# Editing an antibody against a plant cyclic phosphodiesterase

We start with an antibody Fv that sits with both domains against its target, a cyclic phosphodiesterase from a flowering plant.

Here is the target: MADQEDVYSVWALPPPEVSDRIKALTATLRSEFGGPQFDPHITVVGAIRLTRESATRYLRTASESLSPYAARVAAVARGFFYQCVYLLIEPTPEVLEAGAHCSKHFGYEAPTPYMPHLSLLYGDLTEEEKEKARKRVEELDAGLVGLAFKVSSIGLFKTDTEDKSLKSWEKIEICDLK

And here is the starting design: VH: QVQLQQSGPGLVKPSGTLSLTCAVSGAFFDGFQNESWVRQSPGRGLEWIGGIKGSGSTNYSPSLKSRVTMSVDQPKNQFSLHLTSVTAADTAVYYCARSGLESEYWGQGTLVTVSS VL: DIQLTQSPSSLSVSVGDRVTITCRASQAIKKDLAWYQQKPGKAPKLLLYAADTLVSGVPSRFSGSGSGTDFTLTISSLQPEDFATYYCQHYSKYKFFGGGTKVEIK

This is the structural model for those sequences.
Amino acid sequence: MADQEDVYSVWALPPPEVSDRIKALTATLRSEFGGPQFDPHITVVGAIRLTRESATRYLRTASESLSPYAARVAAVARGFFYQCVYLLIEPTPEVLEAGAHCSKHFGYEAPTPYMPHLSLLYGDLTEEEKEKARKRVEELDAGLVGLAFKVSSIGLFKTDTEDKSLKSWEKIEICDLK
Amino acid sequence: QVQLQQSGPGLVKPSGTLSLTCAVSGAFFDGFQNESWVRQSPGRGLEWIGGIKGSGSTNYSPSLKSRVTMSVDQPKNQFSLHLTSVTAADTAVYYCARSGLESEYWGQGTLVTVSS
Amino acid sequence: DIQLTQSPSSLSVSVGDRVTITCRASQAIKKDLAWYQQKPGKAPKLLLYAADTLVSGVPSRFSGSGSGTDFTLTISSLQPEDFATYYCQHYSKYKFFGGGTKVEIK
């Protein structure tokens, strides 16, 4: 039990006011287009199998050597197939370095290139429906493109890949950046 | 970079089961990926077999649905294809694929020959 | 099932030529169409989706057009690395491929 490994992910978190703003948007999108509910986040370490002890230790050490950084929404974009609409986060050197920093601390081999993004909608939509959803985002929140915010925390989440409802995923620890 | 590496036997006897595995490396896994299998033969060209989402939800070609199962092994970042009751008509190069946000990645292909 | 008919089935062209390949769907599919490139011994490579949206990293000499039943892939100035077979694909709940168009050196 003490040596049990679980699947974790590390997420850069928008500040509460931005998170709440995005939650309101995604709730409206889900009511109109369907799809699963999930909280706003930018993945910096994808699913990785670790003990809880190692994962929490890596989170803490990563956060102690990473300063808060600026992020900016570059676009509202359509994705492939099931990944319908997302916010592209401008891949500035600061944003890319934060992702690389976290990956290094967790021993995670990130994809190259890393594409920082914040998903808004998943579903089995036609291309016409995806474009309607993308435009709907711009209608619901015209100030979203160009929005800048400060990432001041990262979180460790247990992401149970066998629970497709996402209801069993669990926040383990949130660390403020220094 | 994202890579898909296929494994599995290249020779299967008639009425047997074709089993292939695709291992993914260099990719984020967040449970929302869309993974699929496609086969290609000289007589029927490219044919989509089916797909499986990170949620575990499957969707199979109607013509193959009765003989196909797909599964994921999320801790190993692998997904698999099983096709039962094979005949010579199932001889083909089999490809796995994963769809991302801006690109789609394919395995190297596995020739599976159905022969006695 | 939706059938996709590509034409021509093959063509012989020279470097620098403008190449046009067509794909016709047996029923209206709006813009739910992708184009793939495949070289011998290799897996297909996605070039475009949504009829006209270029995948990141694909050269701008590739373009797509169409909606409904008639779709076109265009290579504005063929390069040596563009000799390949091209497939259209409709995607919905199910996926269907065209028969392919082989682009070969004249």

Numbering runs sequentially along each chain. Antibody residues carry VH or VL, and all others belong to the target. Structures and changes in binding alike are computed, with no measurement to confirm them.

In CDR-H1, VH Phe28 rests against Gly46, Tyr108, Pro111 and Tyr114, while VH Phe29 bonds backbone to backbone with Ala47. In CDR-H3, VH Leu101 nestles among Gln83, Tyr86, Met115 and His117. VL meets the aromatic Phe80 and Phe81 and the acidic Glu127 and Glu128. This is our first working design.

## VH G26D and VL D32N

Predicted affinity decreases. VH Gly26 only brushed the loop from Glu109 to Thr112, while VL Asp32 touched Thr126 and hydrogen-bonded to the Glu127 backbone. The mutant has no reliable pose, so we can only speculate that an acid near Glu109 is unwelcome.

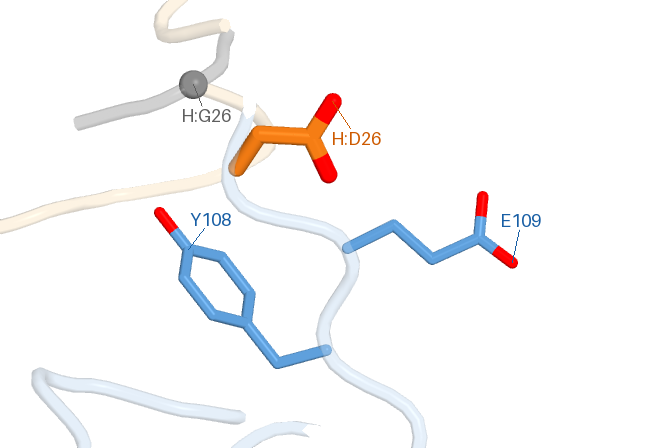
VH G26D near Tyr108 and Glu109, with the old side chain gray, the new one orange and target residues blue. In every panel, a dashed line is a polar contact in that particular model; the text counts only contacts that most of the models share.

## VL D32K and Y49S

Here predicted affinity decreases sharply. Lysine replaces the aspartate that accepted a bond from the Glu127 backbone, and serine removes a framework ring lying against Phe80. Either loss could matter, but the pose is too uncertain to tell.

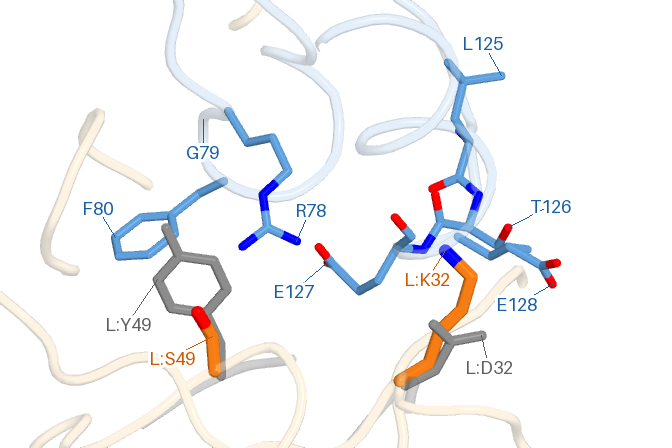
VL D32K and Y49S laid onto the earlier pose, near Phe80, Thr126 and Glu127.

## VH G56S and G100P

This pair decreases predicted affinity. Both positions only graze the target, before and after. Elsewhere, VH Phe28 leaves Tyr114 and VL Thr53 loses its hydrogen bond to Arg78. Perhaps the stiffer loops fit less well.

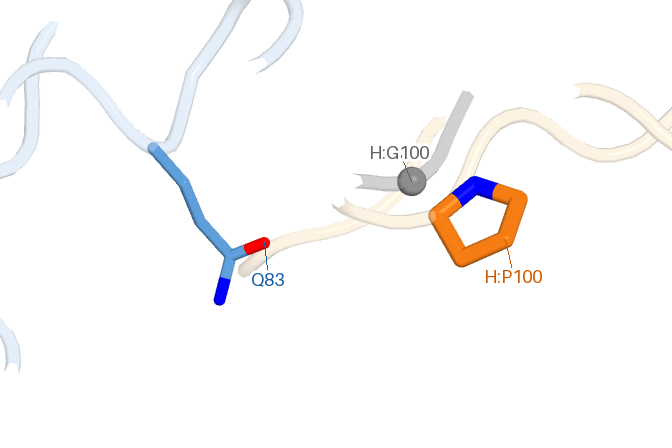
VH G100P beside Gln83.

## VH S55L and VL K95H

Predicted affinity increases. In CDR-H2, leucine keeps serine's contact with Lys164 and also reaches Tyr82, which VH Lys53 gives up. In CDR-L3, histidine packs against Phe81, which lysine hardly reached. Both plausibly help by covering aromatic surface, and both enter the working design.

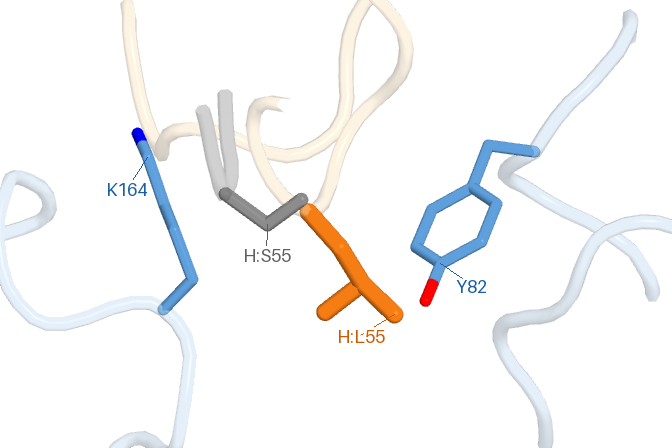
VH S55L with Tyr82 and Lys164.

## VH N34H and K53S

The mutant shows an increase in predicted affinity. Histidine keeps asparagine's contact with Phe81, now offering a ring. Serine gives up lysine's salt bridge to Asp124, and VL Lys30 loses its bridge to Glu128. Meanwhile, VH Leu55 moves from Tyr82 onto Thr161, Glu162 and Asp163, and that packing may outweigh the losses. We carry both edits forward.

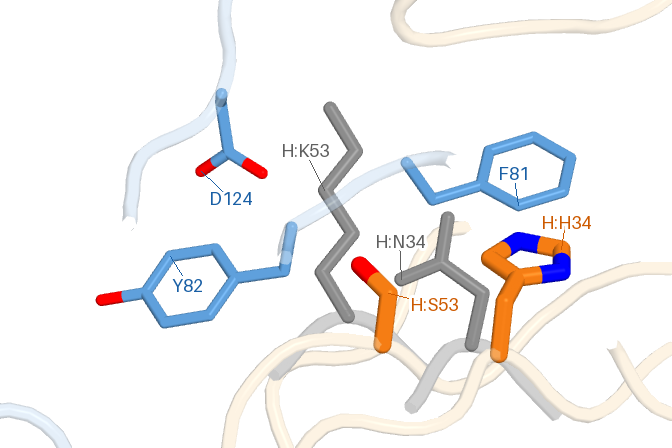
VH N34H and K53S near Phe81, Tyr82 and Asp124.

## VH G100T and VL Y49H

We see a large decrease in predicted affinity. Histidine still lies against Phe80, as tyrosine did, while threonine loses glycine's faint contact there. The pose shifts, breaking backbone bonds from VH Gln1 and VH Gly26 to Thr112. A branched side chain may distort CDR-H3, though either edit could be responsible.

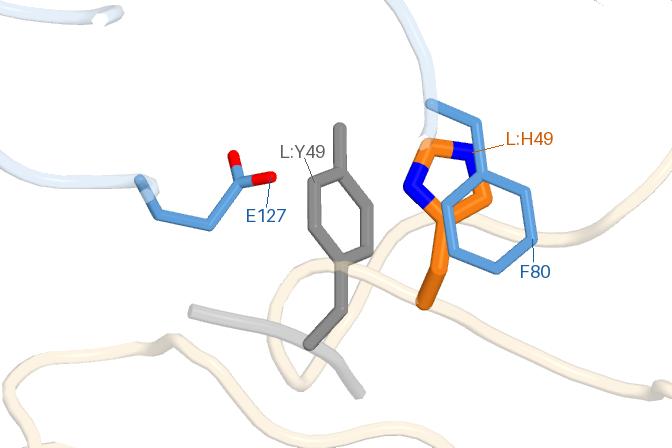
VL Y49H near Phe80 and Glu127.

## VL K31S and A50Q

Predicted affinity decreases steeply. VL Lys31 lay at the edge of Glu127 and Glu128, and VL Ala50 sat against Glu127. No dependable pose emerges. Losing a positive charge near these acids, or crowding alanine's space, might explain the result.

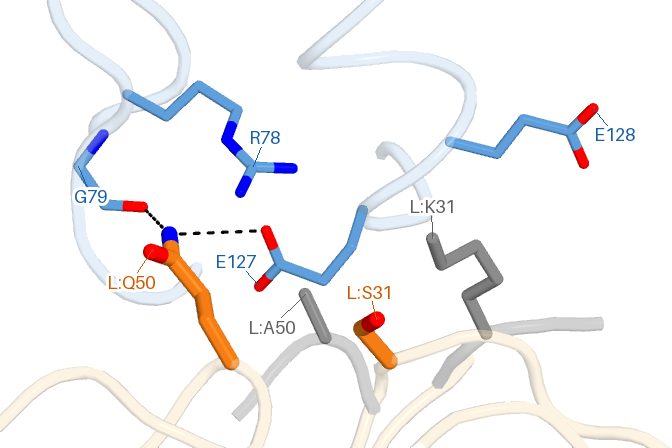
VL A50Q and K31S near Arg78, Gly79, Glu127 and Glu128.

## VH F29L and L55I

Again, predicted affinity decreases greatly. VH Leu29 loses the backbone bonds that phenylalanine made to Ala47 and Tyr108. Isoleucine, branching closer to the backbone than leucine, leaves the stretch from Thr161 to Lys164 for Tyr82 and Tyr122. New polar contacts form elsewhere but apparently cannot compensate.

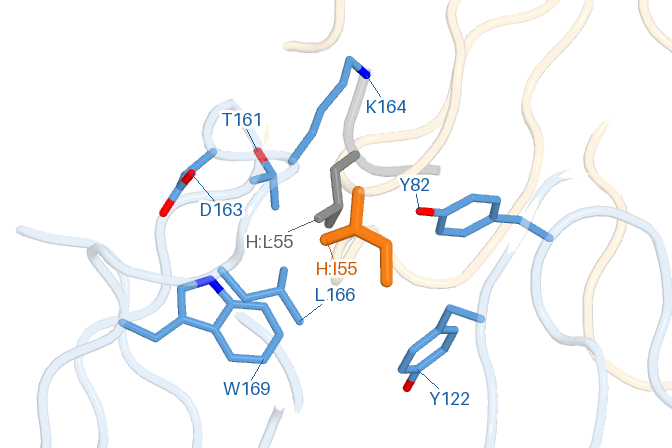
VH L55I among Tyr82, Tyr122, Thr161, Lys164 and Leu166.

## VH F28W and L55Q

The result is a large predicted decrease in affinity. VH Phe28 lay between the Thr43 to Gly46 segment and Tyr108 and Pro111. Tryptophan, perhaps too bulky there, lands on Ala47, Ile48 and Arg49 as the pose shifts. Polar glutamine retains little of leucine's packing around Lys164.

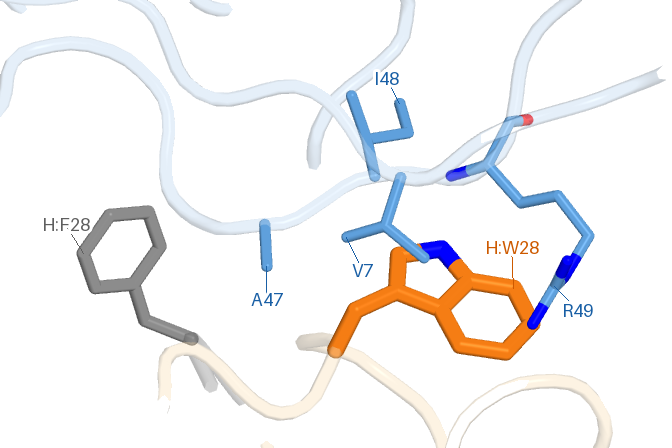
VH F28W with Val7, Ala47, Ile48 and Arg49, the old binder laid onto the new pose.

## VH F29W and VL A50K

These edits bring a steep decrease in predicted affinity. Tryptophan keeps the backbone bond to Ala47 but loses the one to Tyr108. Lysine touches Glu127, as alanine did, but also comes close to Arg78, where like charges probably repel.

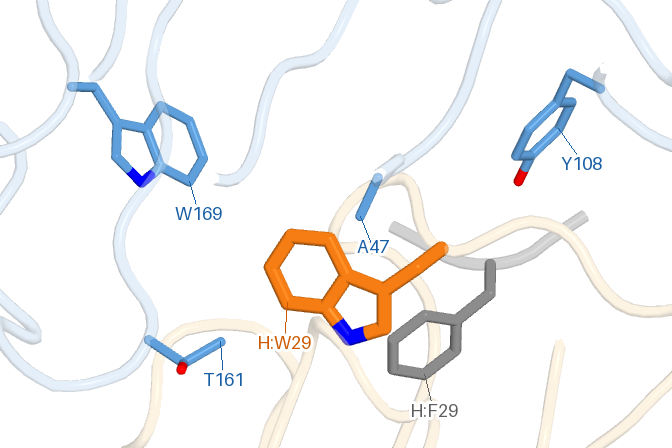
VH F29W near Ala47, Tyr108, Thr161 and Trp169.

## VH L101A and VL D32Y

Predicted affinity decreases heavily. Alanine is too short to fill leucine's place against Tyr86, Met115 and His117, and tyrosine puts a large ring where aspartate met the Glu127 backbone. Both are plausible causes, but we have no trustworthy pose to check.

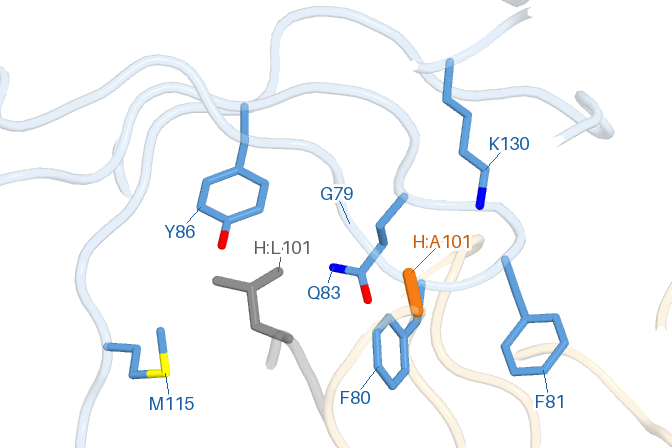
VH L101A laid onto the earlier pose, near Phe80, Gln83, Tyr86 and Met115.

## VH F29G and E102L

For this mutant, predicted affinity decreases strongly. Leucine touches Met115, just as glutamate did. Glycine loses the backbone bonds to Ala47 and Tyr108, and the antibody shifts, breaking its bonds to Thr112. The phenylalanine may help hold CDR-H1 in shape.

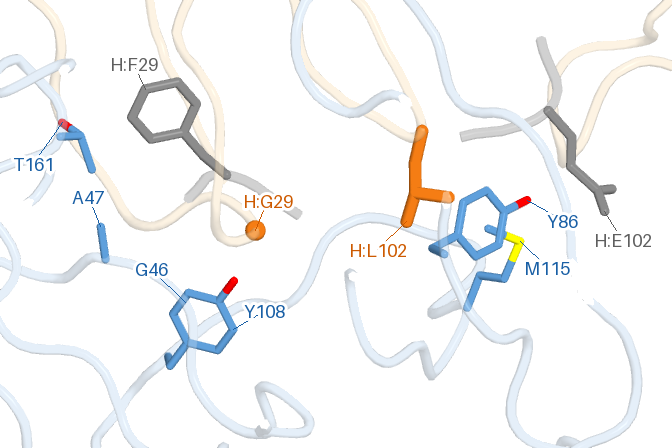
VH F29G and E102L near Ala47, Tyr86, Tyr108 and Met115.

## VH D30N and VL D32E

Even with these conservative edits, predicted affinity decreases. VH position 30 remains marginal, and glutamate preserves aspartate's contacts with Thr126 and the Glu127 backbone. VH Leu55 slips off Thr161 and Glu162, but the local contacts do not explain why.

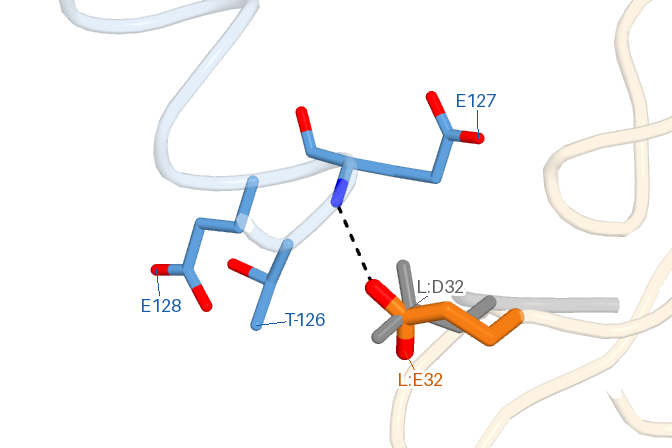
VL D32E beside Thr126, Glu127 and Glu128.

## VH D30T and L101M

A large decrease in predicted affinity follows. Threonine packs against Ala47, which aspartate only skimmed. Methionine keeps leucine's neighbors and adds a backbone bond to Phe80. Yet the pose shifts and the bonds to Thr112 break, suggesting that local gains cost the wider fit.

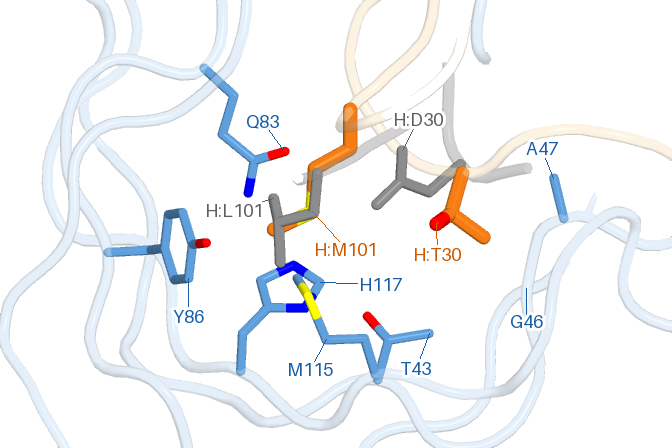
VH L101M and D30T near Ala47, Gln83, Tyr86, Met115 and His117.

## VH G100A and VL Y49R

Predicted affinity increases. Arginine keeps tyrosine's contact with Phe80 and adds a salt bridge to Glu127, so one long, positive side chain serves both aromatic and acidic neighbors. Alanine merely grazes Gln83, but VH Leu101 next door regains backbone bonds to Phe80 and Gln83. We cannot divide the credit, and both edits join the working design.

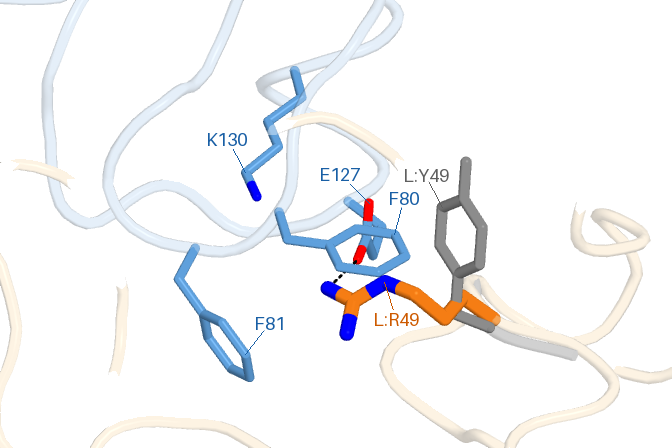
VL Y49R with Phe80, Phe81, Glu127 and Lys130.

## What this target wants

The best design combines VH N34H, K53S, S55L and G100A with VL Y49R and K95H. Its modelled interface is confident, and its predicted affinity is far above the start.

Here is its sequence: VH: QVQLQQSGPGLVKPSGTLSLTCAVSGAFFDGFQHESWVRQSPGRGLEWIGGISGLGSTNYSPSLKSRVTMSVDQPKNQFSLHLTSVTAADTAVYYCARSALESEYWGQGTLVTVSS VL: DIQLTQSPSSLSVSVGDRVTITCRASQAIKKDLAWYQQKPGKAPKLLLRAADTLVSGVPSRFSGSGSGTDFTLTISSLQPEDFATYYCQHYSKYHFFGGGTKVEIK

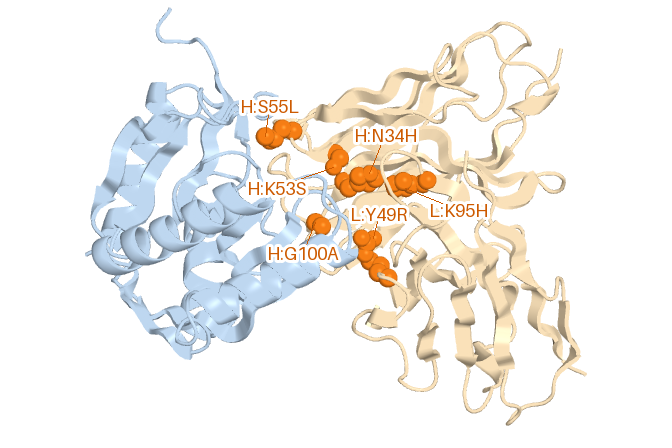
The whole final complex, target pale blue and antibody pale orange, with side chains that differ from the start as orange spheres.

Every edit came in a pair, so lessons about single positions are inferences. The predictions favor phenylalanines at VH 28 and 29, with backbone bonds to Ala47 and Thr112 intact. They favor nonpolar packing from VH Phe32 against Tyr122 and Leu166, VH Leu55 against Thr161 and Lys164, and VH Leu101 against Tyr86, Met115 and His117. Phe81 appears to suit histidines at VH 34 and VL 95.

Around Glu127, they favor arginine at VL 49, alanine at VL 50 and aspartate at VL 32, an acid that bonds to the backbone despite the like charge nearby. They disfavor proline or threonine in place of a small residue at VH 100, lysine beside Arg78, and edits that gain a local contact while pulling VH away from Thr112.